Researcher: A single arginine, perched on a loop, is the only charged residue in this site on a PilZ domain-containing protein from Acetobacter. The rest is mostly helix and strand, and the binder is a nanobody, numbered sequentially along its chain.

The target: MEAVALMRTRYDRPRNNQTDSLLQFDSVQPSYEHSHEGMRVRRLRGFDSRTGHFPARIGDQCRLAFSAGGVALSARGATLQDVVRVVYLVKDASKLSSCGSFASDALGANRPATTVLVVEKFDRPEIEIELELIARIPEHALSA

The starting nanobody: EVQLVESGGGLVQAGGSLRLSCVASGIDISGDLLAWYRQPPGNERDWVATIVGSSILYADSVKGRFTVSRDNAKNTLYLQMNSLEPEDTATYYCWDGFYDIWGQGTLVTVSS

In silico complex, binder last:
């Protein structure tokens, strides 16, 4: 099990009308990229898919973000059991303990490396946490 | 069984020092996301510090006075507390973020 502590980072983007940003919320999708460690799923954010709203508590956002990660991985033939690194992007490191039970439940017996990035803000103030997952490509997917 | 056990708390005068230990059993904490929290009497639990790999984050209130370290051979997380103030009085807890487990805590009382 490895954890890599990382530098502070800032999420900034051009100013937009807040209403327009909310209307585009549901179009923000997790993204994939191939890396030396396997595939990376980025921009995993915990919102209620029915309403587009973020739960107020970071723990609830964390649970939903892991759930979204599982869905995104399954689209590529992987599961949360294939994850080799979890990157937590948080505004407030003190709140990480509120995510522990949900992370443990989602990952089960899997023990990926951990990276924590502290950000000054997200592009929406209600966002408390964002995940990135790095997963190995499962052997059955490689043999295809 | 998987446990975290804190020790090293006690009564100390302001300006003094203490070193807390958090010994893990049943798991290997090397490389884990680990943290110290404290709960002042009658108050909510406050974050103190987090260690991830070789990097350490501190709450502003303890920066420069407290130092976190980890001894992987002893499976132990440490909190060195210097220049203690009465406001540091609390029960101190360690947390393993990977297993989501807490110790039972060790009481630190700083008198004037």
């Amino acid at each position: 099990m490895e954890a890599v502590a990382l530098m502070r980072t800032r999420y900034d983007r051009p100013r937009n009308n807040q209403t327009d940003s909310l209307l585009q919320f549901d179009s923000v999708q997790p993204s994939y990229e191939h890396s030396h460690e396997g595939m990376r799923v980025r921009r995993l954010r915990g919102f209620d898919s029915r309403t587009g709203h973020f739960p107020a508590r970071i723990g609830d956002q964390c649970r939903l973000a892991f759930s979204a990660g599982g869905v995104a991985l399954s689209a590529r033939g992987a599961t949360l059991q294939d994850v080799v690194r979890v990157v937590y992007l948080v505004k407030d490191a003190s709140k990480l303990s509120s995510c522990g039970s949900f992370a443990s439940d989602a990952l089960g017996a899997n023990r990926p490396a951990t990276t924590v990035l502290v950000v000054e803000k997200f592009d929406r103030p209600e966002i408390e946490i964002e995940l990135e997952l790095i997963a190995r490509i499962p052997e059955h997917a490689l043999s295809a | 069984e998987v446990q975290l056990v804190e020790s090293g708390g006690g009564l100390v005068q302001a300006g003094g020092s203490l070193r807390l230990s958090c010994v893990a059993s049943g798991i290997d904490i090397s490389g884990d996301l680990l943290a110290w929290y404290r709960q002042p009497p009658g108050n909510e639990r406050d974050w103190v510090a987090t260690i991830v790999g070789s990097s350490i984050l501190y709450a502003d209130s303890v920066k420069g006075r407290f130092t976190v370290s980890r001894d992987n051979a002893k499976n132990t997380l440490y909190l060195q507390m210097n220049s203690l103030e009465p406001e540091d009085t609390a029960t101190y807890y360690c947390w393993d973020g990977f297993y989501d487990i807490w110790g039972q805590g060790t009481l630190v009382t700083v008198s004037s």

How do they meet?

Modeller: Every structure and outcome here is a computed view of the interface, with no laboratory measurement behind it. The binder's Tyr37, Trp47, Trp95, Asp100 and Trp102 lie along the target's helical surface from Ala93 to Ser101, while its Phe98 and Tyr99 rest against that arginine, Arg111.

Researcher: What happens with G31N in CDR1 and S55Y in CDR2?

Modeller: The mutant is a poorer predicted binder than the starting design, which remains the current lead. Binder Gly31 has no stable contact, and Ser55 only grazes target Ala5. The mutant has no reliable pose, so neither substitution can be singled out.

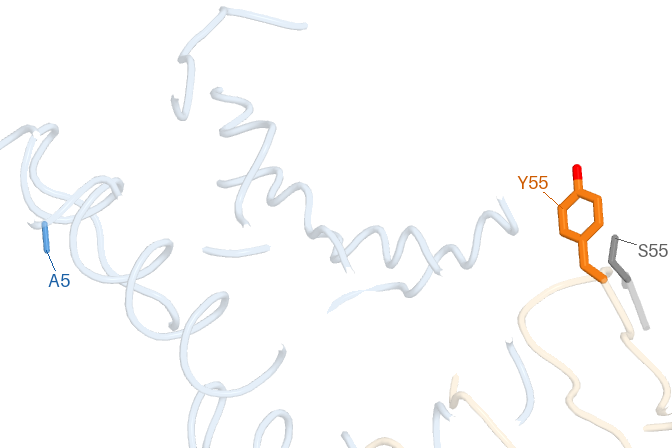
Binder substitution S55Y near target Ala5, with the old side chain gray, the new one orange and target residues blue. Dashes in these pictures mark polar contacts in a single prediction; the text follows the consensus of the predictions, so the two can differ.

Researcher: And G31D with F98H, in CDR3?

Modeller: That is a better predicted binder and becomes the current lead. Binder Asp31, like the glycine, finds no lasting partner. Phe98 packs against target Asn110 and Arg111, whereas His98 hydrogen-bonds to Thr114 and the backbone of Pro112. A ring with polar nitrogens plausibly suits this junction of loop and strand, though the substitutions share the credit.

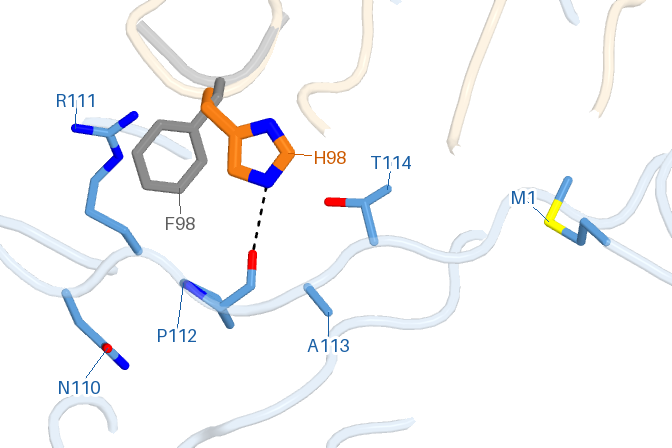
Binder substitution F98H beside target Asn110, Arg111, Pro112 and Thr114.

Researcher: How about S55R with D100S?

Modeller: This pair makes a much poorer predicted binder, with no trustworthy pose. In the current lead, Ser55 just brushes target Val4, while Asp100 packs against target Gly100 and Ser101 and hydrogen-bonds to the Ser101 backbone. Shortening the aspartate may weaken that hold, but the new arginine could also be responsible.

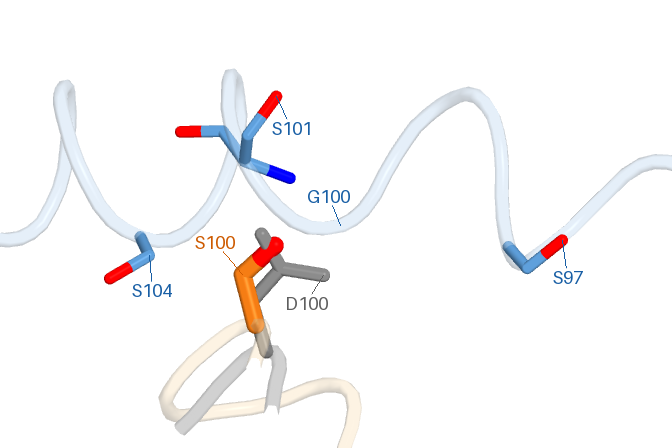
Binder substitution D100S near target Gly100, Ser101 and Ser104.

Researcher: Take L57G, in CDR2, with H98R.

Modeller: The result is a far poorer predicted binder, and its placement is uncertain. The substitutions remove Leu57, which lightly touches target Ala93 and Val118, and the histidine that bonds to target Pro112 and Thr114. A long, positive side chain may also be unwelcome so near target Arg111.

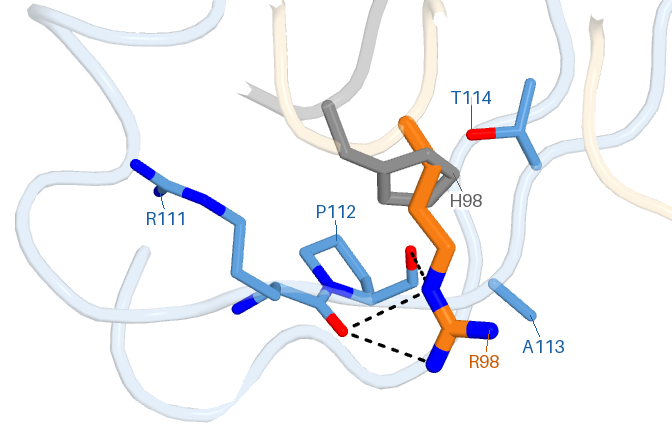
Binder substitution H98R beside target Arg111, Pro112 and Thr114.

Researcher: What do D32F and H98S do?

Modeller: They give a poorer predicted binder, and the pose moves. Binder Asp32 forms a salt bridge with target Arg111, while the uncharged Phe32 only skims Pro112. Ser98 gives up the histidine's hydrogen bonds for faint contact with target Ser104, Arg111 and Thr114, probably because it is too short. Either loss could matter.

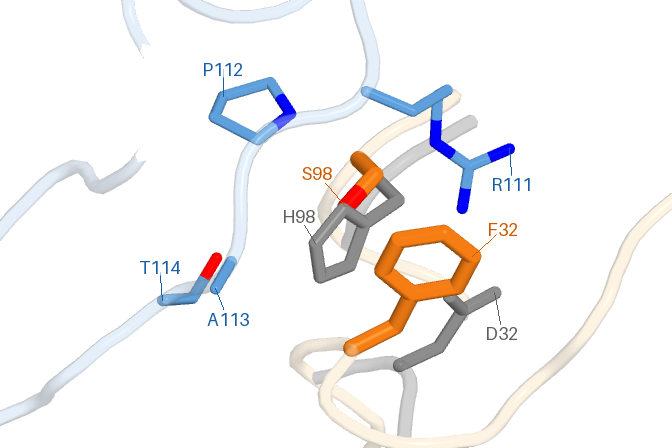
Binder substitutions H98S and D32F around target Arg111, Pro112 and Thr114.

Researcher: What of V52N alone, in CDR2?

Modeller: It is a much poorer predicted binder. Val52 packs against target Thr114, and with asparagine no convincing pose emerges. My inference is that the amide reaches too far to fit against this strand.

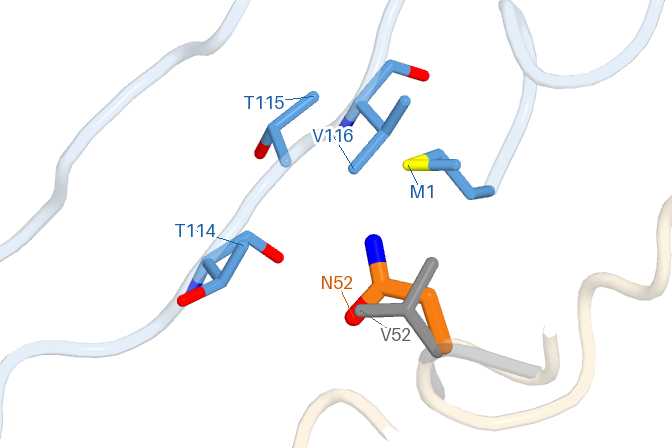
Binder substitution V52N, overlaid on the earlier design's pose, near target Thr114, Thr115 and Val116.

Researcher: And L33V, in CDR1, with Y99R?

Modeller: This mutant is a far poorer predicted binder, also without a dependable pose. In the current lead, Leu33 packs on target Thr114, and Tyr99 both rests on and hydrogen-bonds to target Arg111. Valine shortens the reach and arginine brings like charges together, so both are plausible causes.

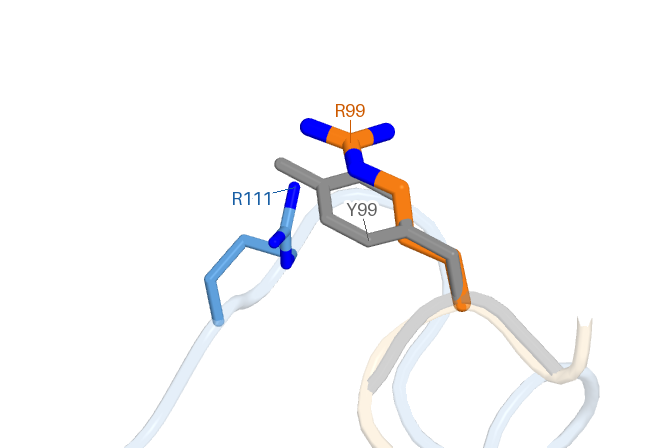
Binder substitution Y99R, overlaid on the earlier design's pose, beside target Arg111.

Researcher: How does V52S fare?

Modeller: Serine makes a better predicted binder, and this is now the current lead. Valine's packing on target Thr114 gives way to a hydrogen bond with that residue's backbone, and binder Leu33 gains packing on target Leu96. A compact side chain with a hydroxyl seems to fit where the longer asparagine does not.

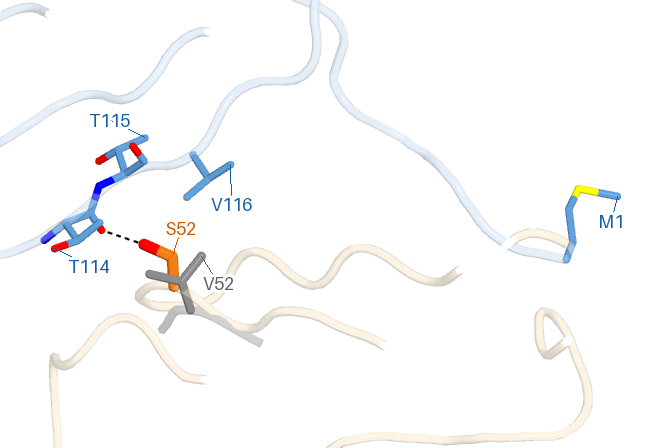
Binder substitution V52S near target Thr114, Thr115 and Val116.

Researcher: Consider S30K in CDR1 with G97L in CDR3.

Modeller: Together they yield a better predicted binder, which takes over as the current lead. Position 30 has no persistent contact either way. Binder Gly97 hardly reaches target Gly100, but Leu97 packs on target Tyr88, a natural partner for a hydrophobic side chain. Binder Asp31 now packs on target Ala113 and hydrogen-bonds through its backbone to Thr114, including a backbone-to-backbone link. Meanwhile, Leu33 loses its packing on target Leu96, and His98 on target Arg111. The leucine is the likelier contributor, but it is not tested alone.

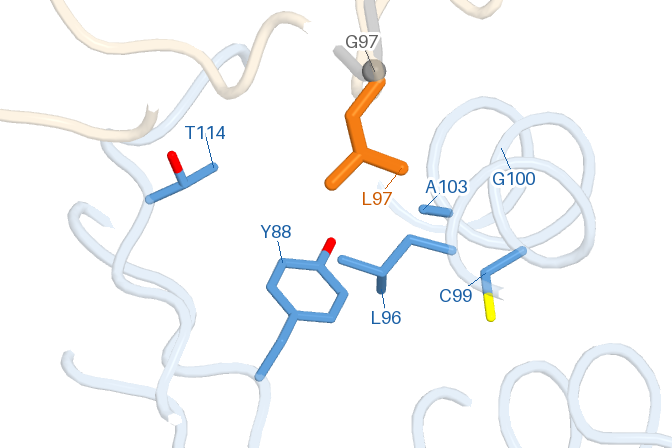
Binder substitution G97L among target Tyr88, Leu96 and Gly100.

Researcher: What about Y99W?

Modeller: It is a poorer predicted binder. Tryptophan packs on target Arg111 as tyrosine does, but CDR1 changes partners. Binder Asp28 gains a backbone hydrogen bond and Asp32 a salt bridge, both to Arg111, while Asp31 lets go of target Ala113 and Thr114. The strand contacts may be worth more than their replacements.

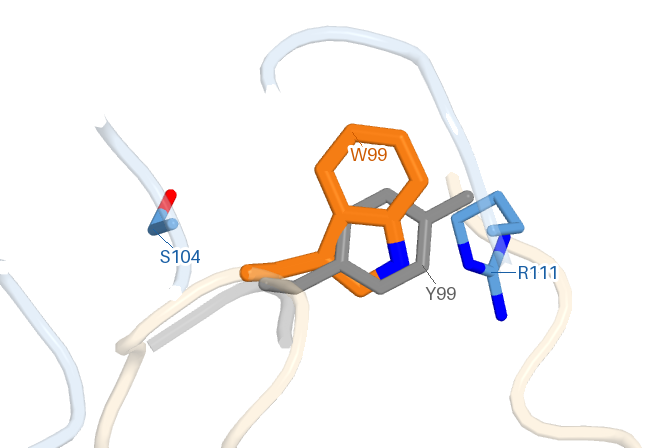
Binder substitution Y99W near target Ser104 and Arg111.

Researcher: And S54D, in CDR2?

Modeller: As a predicted binder it is about equal to the current lead, which stays. Neither serine nor aspartate keeps any contact with the target.

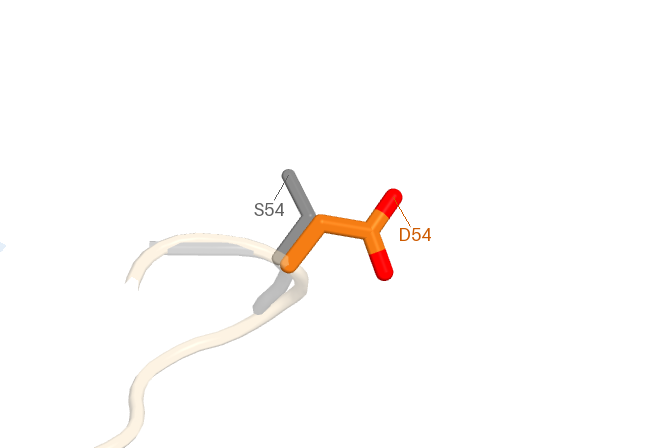
Binder substitution S54D, with no target residue close enough to draw.

Researcher: Suppose S55L is combined with Y99W.

Modeller: That mutant is a comparable predicted binder and is not carried forward. Where Ser55 only grazes target Val116, Leu55 packs against it, and Trp99 still lies on target Arg111. Since Y99W alone is unfavorable, the leucine appears to compensate, perhaps through that hydrophobic contact.

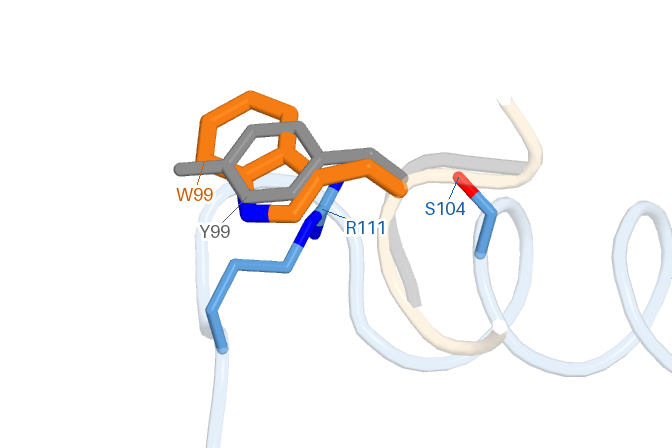
Binder substitution Y99W, from the mutant also carrying S55L, near target Ser104 and Arg111.

Researcher: And S54D combined with Y99W?

Modeller: Here the mutant is a far poorer predicted binder. Asp54 touches nothing steadily, and Trp99 packs on target Arg111. As with Y99W alone, binder Asp28 and Asp32 engage Arg111 while Asp31 leaves the target strand. The contacts do not explain why the drop is larger.

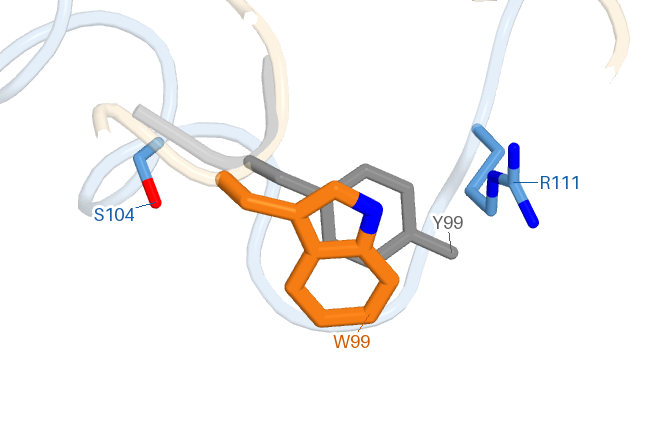
Binder substitution Y99W, from the mutant also carrying S54D, near target Ser104 and Arg111.

Researcher: What does W95T do in CDR3?

Modeller: It leaves a much poorer predicted binder, with no settled pose. Trp95 lies against target Leu96 and Ser97 on the helix, and threonine is probably too small to cover the same surface.

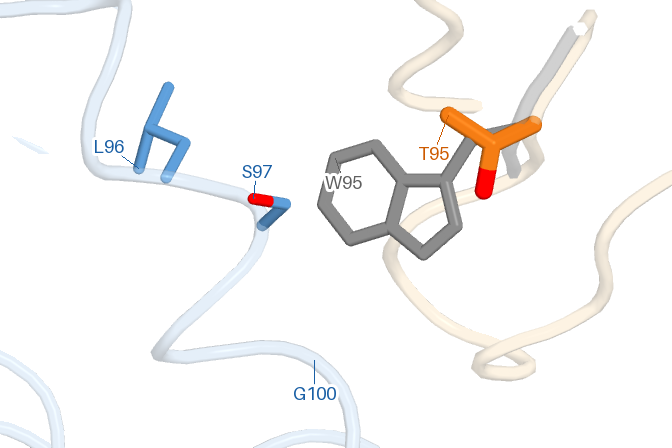
Binder substitution W95T, overlaid on the earlier design's pose, near target Leu96, Ser97 and Gly100.

Researcher: How about Y99R by itself?

Modeller: That is a poorer predicted binder. Arg99 packs on target Arg111 as the tyrosine does, but places one positive charge beside another. Binder Asp31 and Leu33 also lose their backbone hydrogen bonds to target Thr114, so repulsion may be unsettling the neighboring strand contacts.

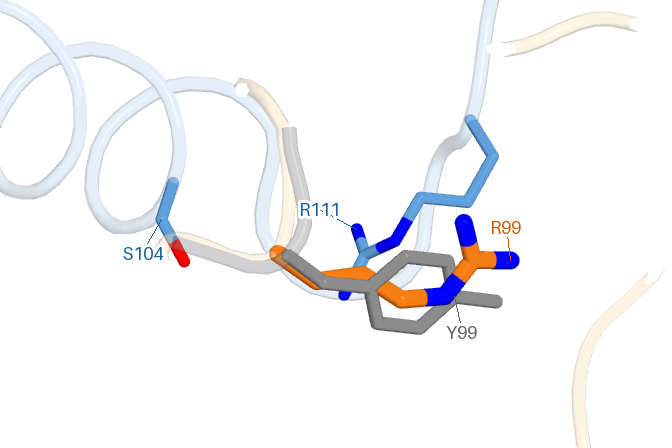
Binder substitution Y99R near target Ser104 and Arg111.

Researcher: And D31S?

Modeller: The mutant is a better predicted binder and becomes the current lead. Ser31 keeps the packing on target Ala113 and the backbone-to-backbone bond with Thr114, although the aspartate's other backbone hydrogen bond to Thr114 disappears. The contacts alone do not account for the gain. Possibly a small neutral residue sits more easily against alanine than a charged one.

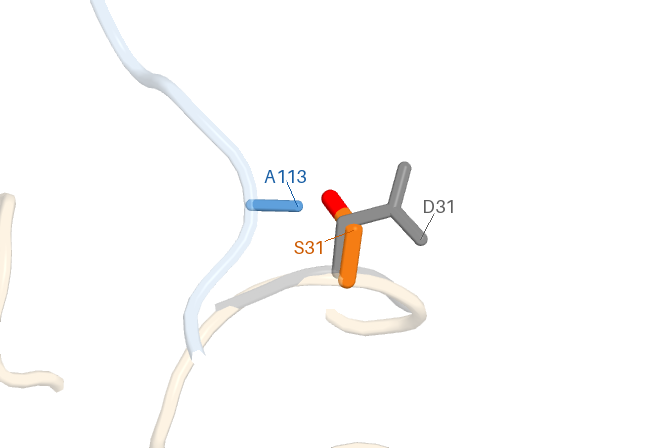
Binder substitution D31S beside target Ala113.

Researcher: What comes of S52T?

Modeller: It is much the same as a predicted binder, so serine stays. Thr52 trades the hydrogen bond to the target's Thr114 backbone for packing on Val116. That bond therefore seems replaceable, provided a compact side chain makes another contact with the strand.

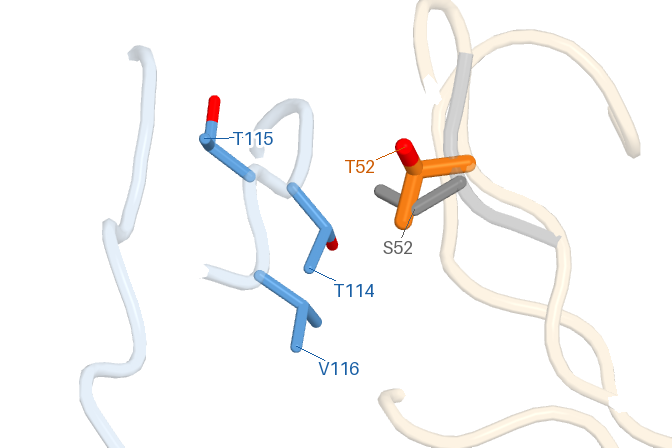
Binder substitution S52T near target Thr114, Thr115 and Val116.

Researcher: What about Y99F with D100S?

Modeller: The pair is a far poorer predicted binder. Phe99 still packs on target Arg111. Ser100 keeps the packing on target Gly100 and the hydrogen bond to the Ser101 backbone, but no longer packs against Ser101. That small change does not explain so large a drop. Both mutants containing D100S fare much worse, but neither separates it from its companion.

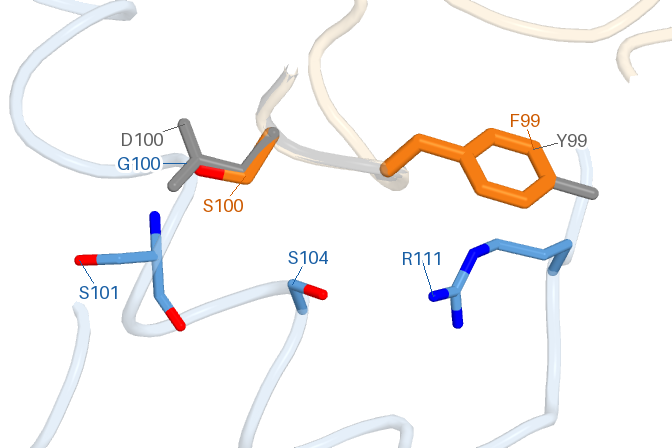
Binder substitutions D100S and Y99F near target Gly100, Ser101 and Arg111.

Researcher: Which design comes out best overall?

Modeller: The D31S mutant, a far better predicted binder than the start, with a confidently modelled interface. Its net substitutions are S30K, G31S, V52S, G97L and F98H.

Its sequence: EVQLVESGGGLVQAGGSLRLSCVASGIDIKSDLLAWYRQPPGNERDWVATISGSSILYADSVKGRFTVSRDNAKNTLYLQMNSLEPEDTATYYCWDLHYDIWGQGTLVTVSS

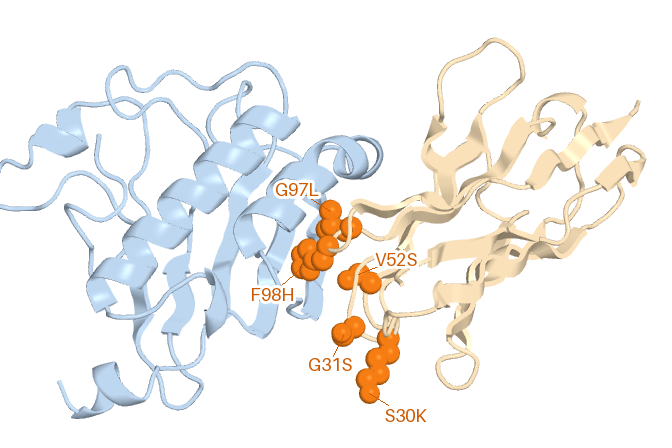
The final complex, with the target pale blue, the binder pale orange and side chains that differ from the start as orange spheres.

Researcher: So what does this target want from a binder?

Modeller: Along the target's helical surface, the predictions favor large aromatics, most clearly binder Trp95 against Leu96 and Ser97. The framework's Tyr37, Trp47 and Trp102 also sit there, though none is varied, and Asp100 holds target Gly100 and Ser101.

Along the target strand from Ala113 to Val118, they favor serine at binder position 31, pairing through its backbone with Thr114, and serine or threonine at 52. Binder Leu33 and Leu57 supply hydrophobic packing on the same strand.

Between these surfaces, the favored design places Leu97 on target Tyr88. Its His98 packs among target Val86, Tyr88, Leu107 and Pro112, hydrogen-bonding to Tyr88 and the Pro112 backbone, and through its own backbone to Ser104 and Arg111. Facing target Arg111, tyrosine is the preferred residue at binder position 99.

The predictions argue against threonine at binder position 95, asparagine at 52, arginine at 99, and tryptophan at 99 unless leucine at 55 offsets it. With less certainty, because the evidence comes from paired substitutions, they also favor leaving His98 and Asp100 in place.